Nanobody swaps against Acinetobacter S-adenosylhomocysteine hydrolase

The target is S-adenosylhomocysteine hydrolase from Acinetobacter.

Target sequence: MNIATRMKISVANSRNNVFLSKDFMKMGSESQVRMGLQELICEKRVLRISKGVYVRAKESRLTGKVVPVNGLETVKEAINRLGYQIKESQSIKNYNSKISTQVPTGRTIAINKCSKRKFRYDNIEIFLVYY

Starting nanobody: QVQLQESGGGLVQAGGSLRLSCAASGNSISNYDMGWYRQAPGKEREFVAGIDDFGIYYADSVKGRFTISRDNAKNTVYLQMNSLKPEDTAVYYCAAERPGGTELYWGQGTQVTVSS

Predicted structure:
Amino acid sequence: MNIATRMKISVANSRNNVFLSKDFMKMGSESQVRMGLQELICEKRVLRISKGVYVRAKESRLTGKVVPVNGLETVKEAINRLGYQIKESQSIKNYNSKISTQVPTGRTIAINKCSKRKFRYDNIEIFLVYY
Amino acid sequence: QVQLQESGGGLVQAGGSLRLSCAASGNSISNYDMGWYRQAPGKEREFVAGIDDFGIYYADSVKGRFTISRDNAKNTVYLQMNSLKPEDTAVYYCAAERPGGTELYWGQGTQVTVSS
């Protein structure tokens, strides 16, 4: 069984929606793991959202775009997995309380400390900000 | 399950404006990615506009003329259509997709007719 196939089975059997490239390093060389991750991306099974950080993906029936499987919640899972605590700003509280007609604010996520991490997929960039 | 009901369609002159509403029931629209599709006679249904947690998206043919918005308190999604053209004549459908889901939920549609 080749490395890519083992990685696909691991992702399919996992209950997690967040996968770190380090999680696969025991399966093969860095080059083999990189190729396996590329195959998973090509098959729309995962998205790379940050260096070494992948999430379970789906193709949106609404937009046709490949997106994190549970949307914003999957991105939050990845942020938590990296050791950050998410804080809720007032603009996000207003949006999440369903009392606002404002544009979506999921592209700015407040966290408990400064981060140089960049989160991005497709044309979407998600900013981690210290509040 | 969410249920969607469109309204606000009608006859309008080219260059005019029209606002469509999509009232949702059975669940909150805040739990869904929301959008609008349209279908002209003899053509396939096509994407018009969408809104999710991260952004707002438009088909190239409507950019700058159409605006999608949502009012979570009224559980309603809107499509503001300005500078209407005869080519915009179609049945407009509201659509919803739950993050983590695999199904689209559709409304019944509302007719928009743009006369020259």

Nothing here is measured: every structure and every outcome is a computed prediction.

The first candidate carries G101S in CDR3, where the binder's Gly101 hydrogen-bonds through its backbone to target Lys58. As a result of the swap, predicted affinity is neither gained nor lost, and the starting design remains the current lead. Serine makes the same bond, probably because a backbone contact asks little of the side chain.

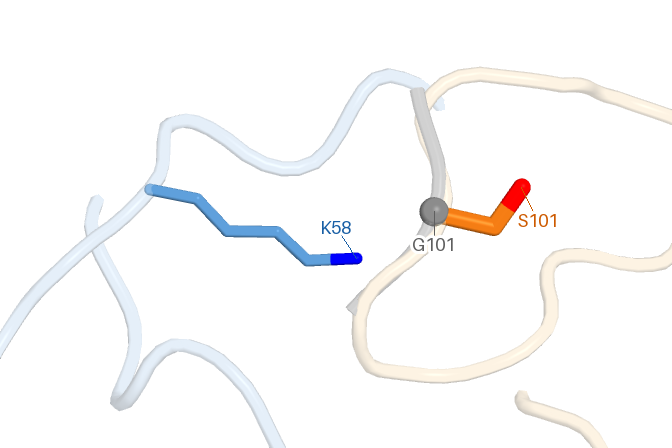
G101S beside target Lys58, with the old side chain in gray, the new one in orange and the target in blue. Each close-up shows one of several predicted models, with close polar atoms joined by dashes; the discussion ignores those that don't recur across predictions.

The next candidate pairs S28G in CDR1 with F54K in CDR2. The binder's Ser28 has no consistent partner, while its Phe54 rests against target Gly71, Leu72, Val75, Gly106, Ile124 and Ile126 and bonds through its backbone to Arg107. The model suggests that the pair leaves affinity far lower than before, and both swaps are dropped. No reliable pose emerges. Burying a lysine charge among nonpolar residues is the likely cost, although S28G may contribute.

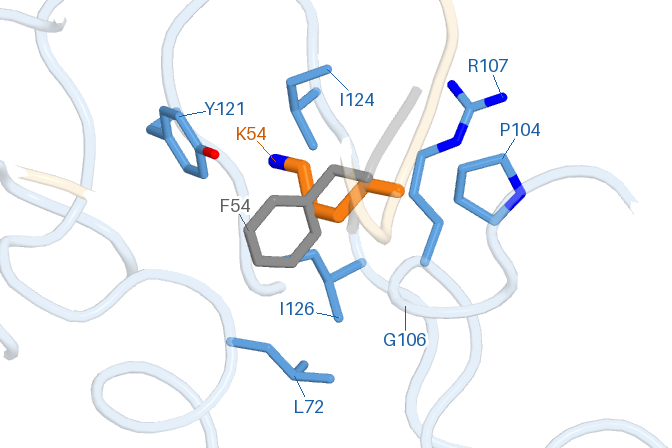
F54K laid onto the earlier design's pose, among target Leu72, Gly106, Tyr121, Ile124 and Ile126.

P99Y replaces a CDR3 proline that lies against Asn70 in a target loop. Judged against the current lead, the variant's predicted hold is looser, so proline stays. Tyrosine only grazes target Lys58, Val69 and Asn70. CDR2 shifts too: Asp53 gains hydrogen bonds to target Leu72 and Arg107 but loses its bond to Gly106, and binder Phe54 loses Gly106 and Arg107. Proline's rigid ring may shape CDR3 in a way that helps seat the whole binder.

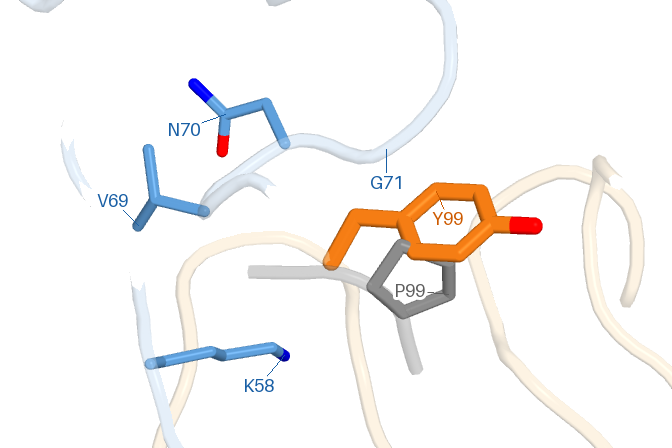
P99Y with target Lys58, Val69, Asn70 and Gly71.

L104D changes a CDR3 leucine that sits against target Arg61 and Leu62. L104D versus the current lead: predicted to be much weaker, and not kept. The model cannot place the variant with confidence. An acid might seem a good partner for arginine, but leucine probably serves to cover the nonpolar parts of these target residues, which a short, charged aspartate does poorly.

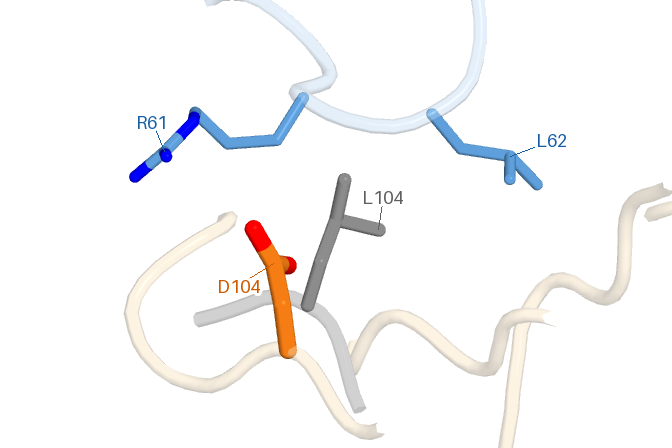
L104D laid onto the earlier design's pose, next to target Arg61 and Leu62.

G55A adds a methyl group to a CDR2 glycine that just brushes target Pro104. In the prediction, the variant looks like a better binder than the current lead, and it takes over that role. Ala55 nestles against target Ile124. Nearby, binder Asp53 gains a hydrogen bond to the backbone of target Leu72, and binder Phe54 reaches target Pro68. The methyl plausibly extends the nonpolar contact and may also steady the loop.

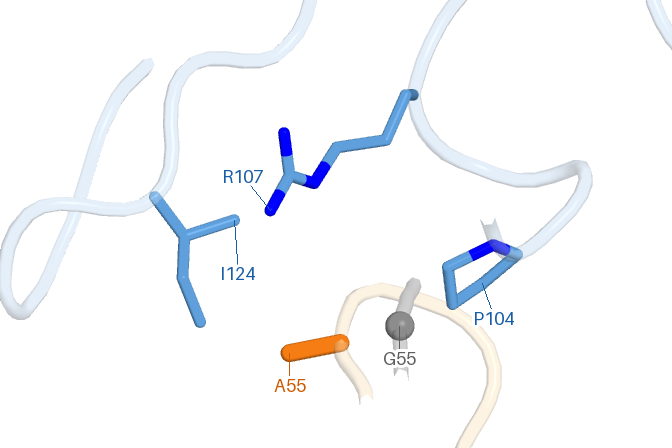
G55A with target Pro104, Arg107 and Ile124.

On the lead that now carries Ala55, the next swap is E97V in CDR3. The binder's Glu97 forms a salt bridge with target Lys58, hydrogen-bonds to Ser60 and to the backbone of Arg61 and Leu62, and lies along that stretch. Summary for E97V: a predicted setback, so it is set aside. Valine merely skims target Arg61 and Leu62. In CDR2, Asp53 loses its bonds to target Leu72 and Gly106, while binder Phe54 trades Pro68 for new contacts with Gly106 and Arg107. The likely cause is that valine's side chain offers neither charge nor hydrogen bonding.

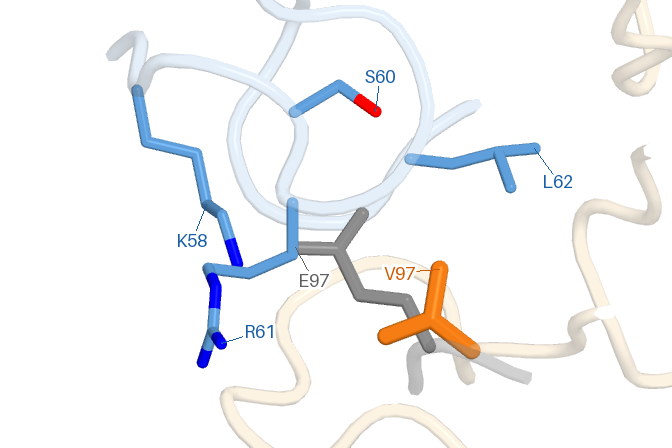
E97V facing target Lys58, Ser60, Arg61 and Leu62.

Another candidate combines Y57F and E97S. The binder's Tyr57, in CDR2, leans on target Thr63 and Lys65, and its Glu97 holds the polar network around target Lys58. As a result of these swaps, much predicted affinity is lost, and neither is retained. Phe57 keeps the tyrosine's partners and adds target Ile124, but Ser97 hardly reaches target Arg61 and Leu62, and binder Phe54 slips off Pro68. The contacts point to serine being too short and uncharged to replace glutamate, though neither swap is tested alone.

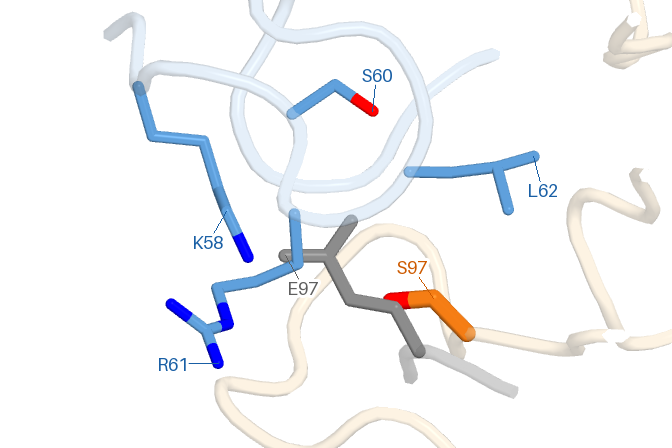
E97S with target Lys58, Ser60, Arg61 and Leu62.

E97Q and G101I come together in CDR3, changing the glutamate that pairs with target Lys58 and a glycine that now only brushes that lysine. The model suggests that they leave affinity far lower than before, so the lead is unchanged. There is no dependable pose to inspect. Glutamine keeps glutamate's length without its charge, and isoleucine may crowd the loop, so either could be responsible.

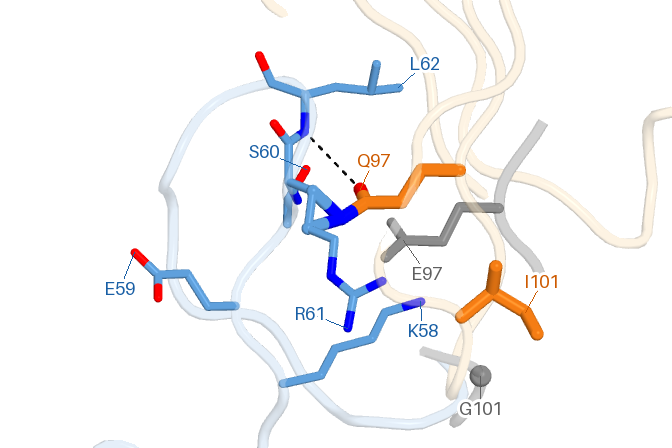
E97Q and G101I along the target stretch from Lys58 to Leu62.

E97Q is next paired with D52S in CDR2. The binder's Asp52 makes only glancing contact with target Val67 and Pro104, while its Glu97 supplies the salt bridge to Lys58. Judged against the current lead, this variant's modelled hold is far looser, and it is discarded. Its placement on the target is uncertain. Both glutamine candidates fit the idea that position 97 needs a negative charge, but each has a second swap that clouds the inference.

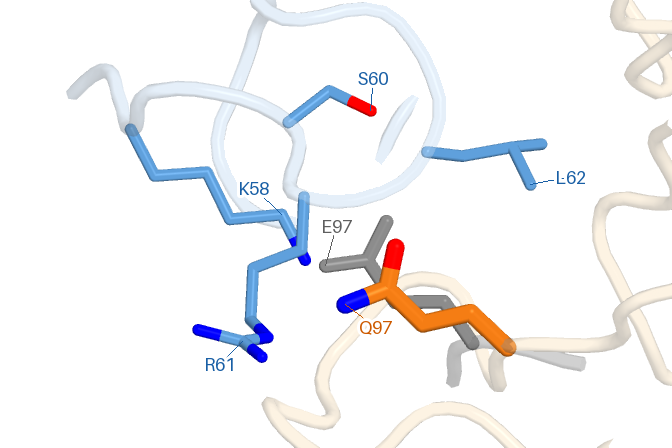
E97Q near target Lys58, Ser60, Arg61 and Leu62.

F54Y and Y57R alter two CDR2 aromatics. The binder's Phe54 now sits among target Pro68, Gly71, Leu72, Val75, Gly106, Tyr121, Ile124 and Ile126, and its Tyr57 covers target Thr63 and Lys65. This pair versus the current lead: much weaker by prediction, and not carried forward. The model settles on no trustworthy pose. A hydroxyl may be hard to bury in the nonpolar pocket, and arginine may be repelled by target Lys65, but the effects cannot be separated.

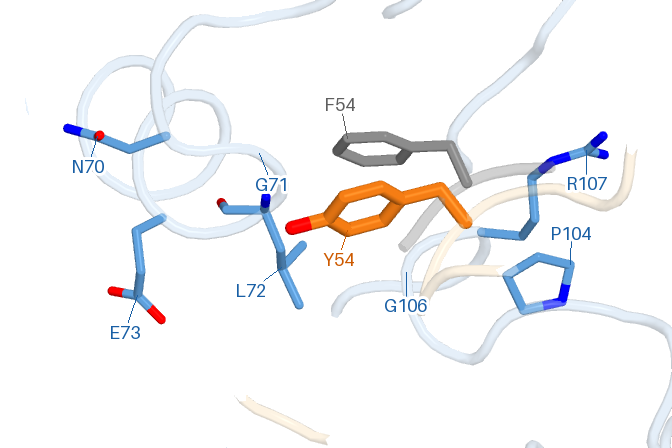
F54Y laid onto the earlier design's pose, near target Gly71, Leu72, Pro104, Gly106 and Arg107.

Also in CDR2, I51M is combined with F54W. The binder's Ile51 scarcely meets target Thr101, while its Phe54 fills the pocket beside target Leu72. The variant looks like a far worse binder than the current lead in the model, and both swaps are left behind. Met51 contacts target Val103. Trp54 lies against target Leu72, Val75, Tyr121, Ile124 and Ile126 and hydrogen-bonds to Tyr121, but its backbone bond to Arg107 is gone, as is the bond from binder Asp53 to target Gly106. The larger ring may pry CDR2 away from that target loop, though methionine could share the blame.

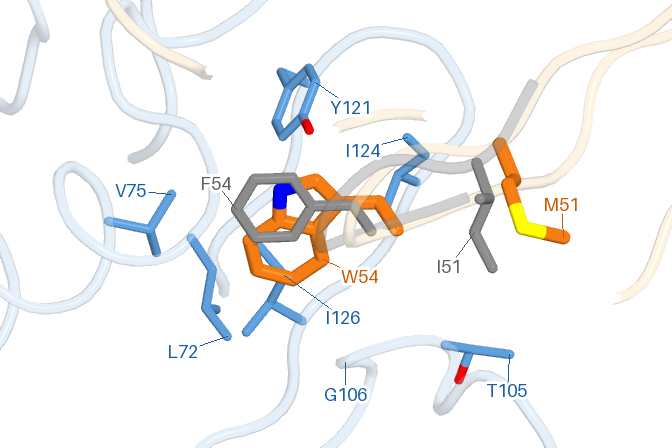
F54W and I51M with target Leu72, Val75, Gly106, Tyr121, Ile124 and Ile126.

M34V shortens a CDR1 methionine that lightly touches target Leu62. Summary for M34V: a neutral change in predicted binding, so the lead keeps methionine. Valine touches the same leucine just as lightly, which suggests that this position adds little to the interface.

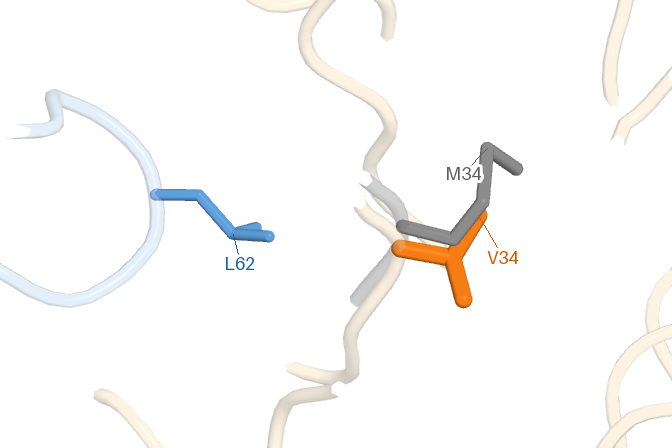
M34V beside target Leu62.

The next candidate has D53I in CDR2 and G100H in CDR3. The binder's Asp53 rests on target Leu72, bonds to its backbone and shares a backbone hydrogen bond with Gly106. Binder Gly100 pairs backbone to backbone with target Val69. As a result of the two swaps, a large amount of computed affinity is lost, and the lead stands. No convincing pose is found. Isoleucine cannot make aspartate's side-chain bond and histidine may be too bulky for its turn, but their shares are unknown.

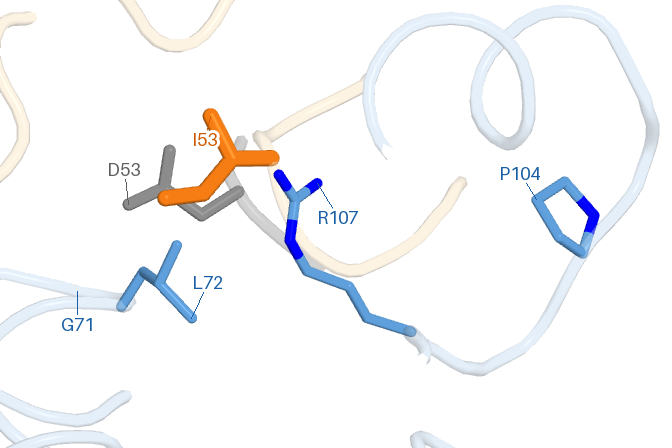
D53I with target Gly71, Leu72, Pro104 and Arg107.

Y57L replaces the CDR2 tyrosine lying across target Thr63 and Lys65. The model suggests that this leaves affinity far lower than before, so tyrosine stays. The variant cannot be positioned reliably. Since phenylalanine preserves these contacts in an earlier candidate, a flat ring seems to provide a surface that branched leucine does not.

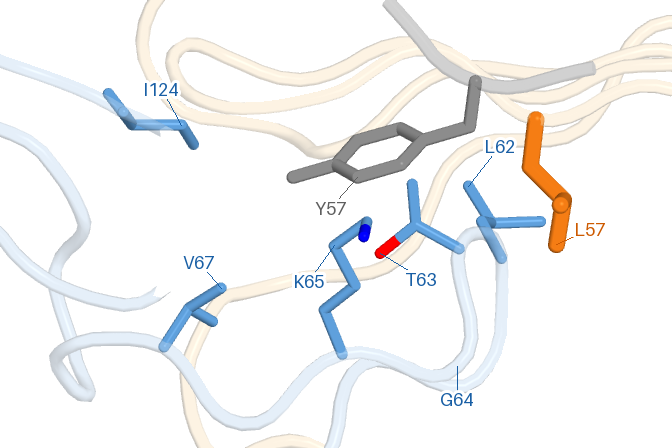
Y57L among target Leu62, Thr63, Lys65, Val67 and Ile124.

G100S and G101S change neighbouring CDR3 glycines, the first backbone-bonded to target Val69 and the second in faint contact with Lys58. Judged against the current lead, the variant's predicted hold is firmer, and it becomes the new lead. Ser100 gives up the Val69 bond and only grazes target Lys58, Val69 and Asn70. However, the backbones of binder Ser101 and Pro99 now bond to target Lys58, Pro99 also bonds to the backbone of target Asn70, and binder Thr102 settles against target Arg61. Replacing flexible glycines may favor a better-fitting loop shape. G101S alone is neutral on the starting design, but G100S is never tried alone, so the credit goes to the pair.

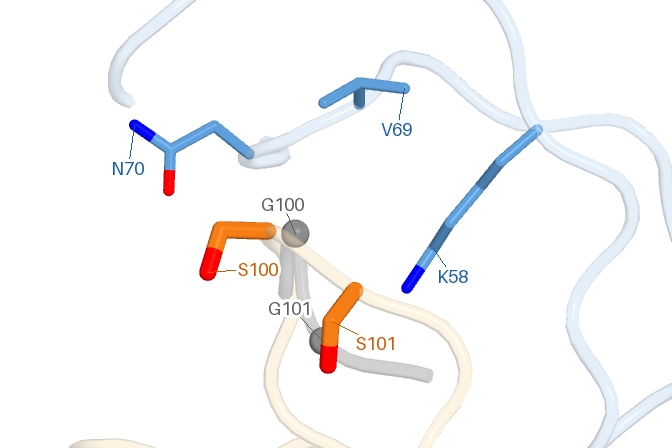
G100S and G101S with target Lys58, Val69 and Asn70.

The best design overall carries G55A, G100S and G101S. It is predicted to bind far better than the starting nanobody, with a confidently modelled interface.

Final nanobody: QVQLQESGGGLVQAGGSLRLSCAASGNSISNYDMGWYRQAPGKEREFVAGIDDFAIYYADSVKGRFTISRDNAKNTVYLQMNSLKPEDTAVYYCAAERPSSTELYWGQGTQVTVSS

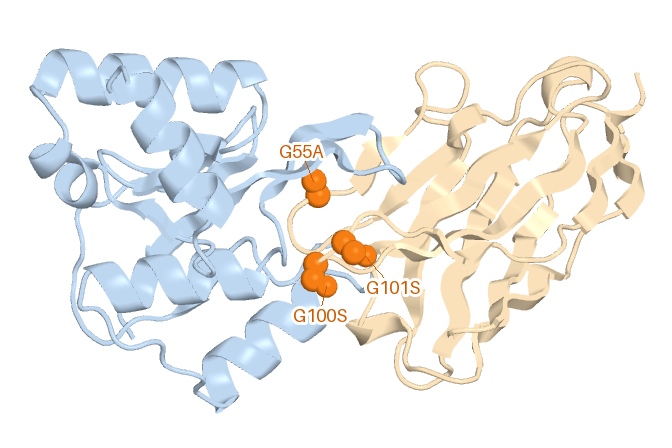
The whole final complex, with the target in pale blue, the binder in pale orange and the side chains from G55A, G100S and G101S as orange spheres.

Against this target, the predictions favor a binder with a nonpolar anchor in CDR2 and a charged anchor in CDR3. In CDR2, that means phenylalanine at 54 for the pocket around target Leu72, Val75, Tyr121 and Ile126, alanine at 55 against target Ile124, and an aromatic ring at 57 over target Thr63 and Lys65. Aspartate at 53 appears to tie this loop to the target backbone. In CDR3, they favor glutamate at 97 for target Lys58 and the Ser60 to Leu62 stretch, proline at 99 against target Asn70, serines together at 100 and 101, and leucine at 104 over target Arg61 and Leu62. The binder's framework residues Tyr37 and Phe47 also contact target Leu62, though neither is varied.

The predictions disfavor valine at binder position 97, tyrosine at 99, an acid at 104 and leucine at 57. On the less certain evidence of paired swaps, they also argue against other uncharged residues at 97, charged, more polar or larger side chains at 54, a nonpolar one at 53, and bulk at 100 or 101. The predicted gains come from leaving the anchors intact and giving nearby glycines small side chains.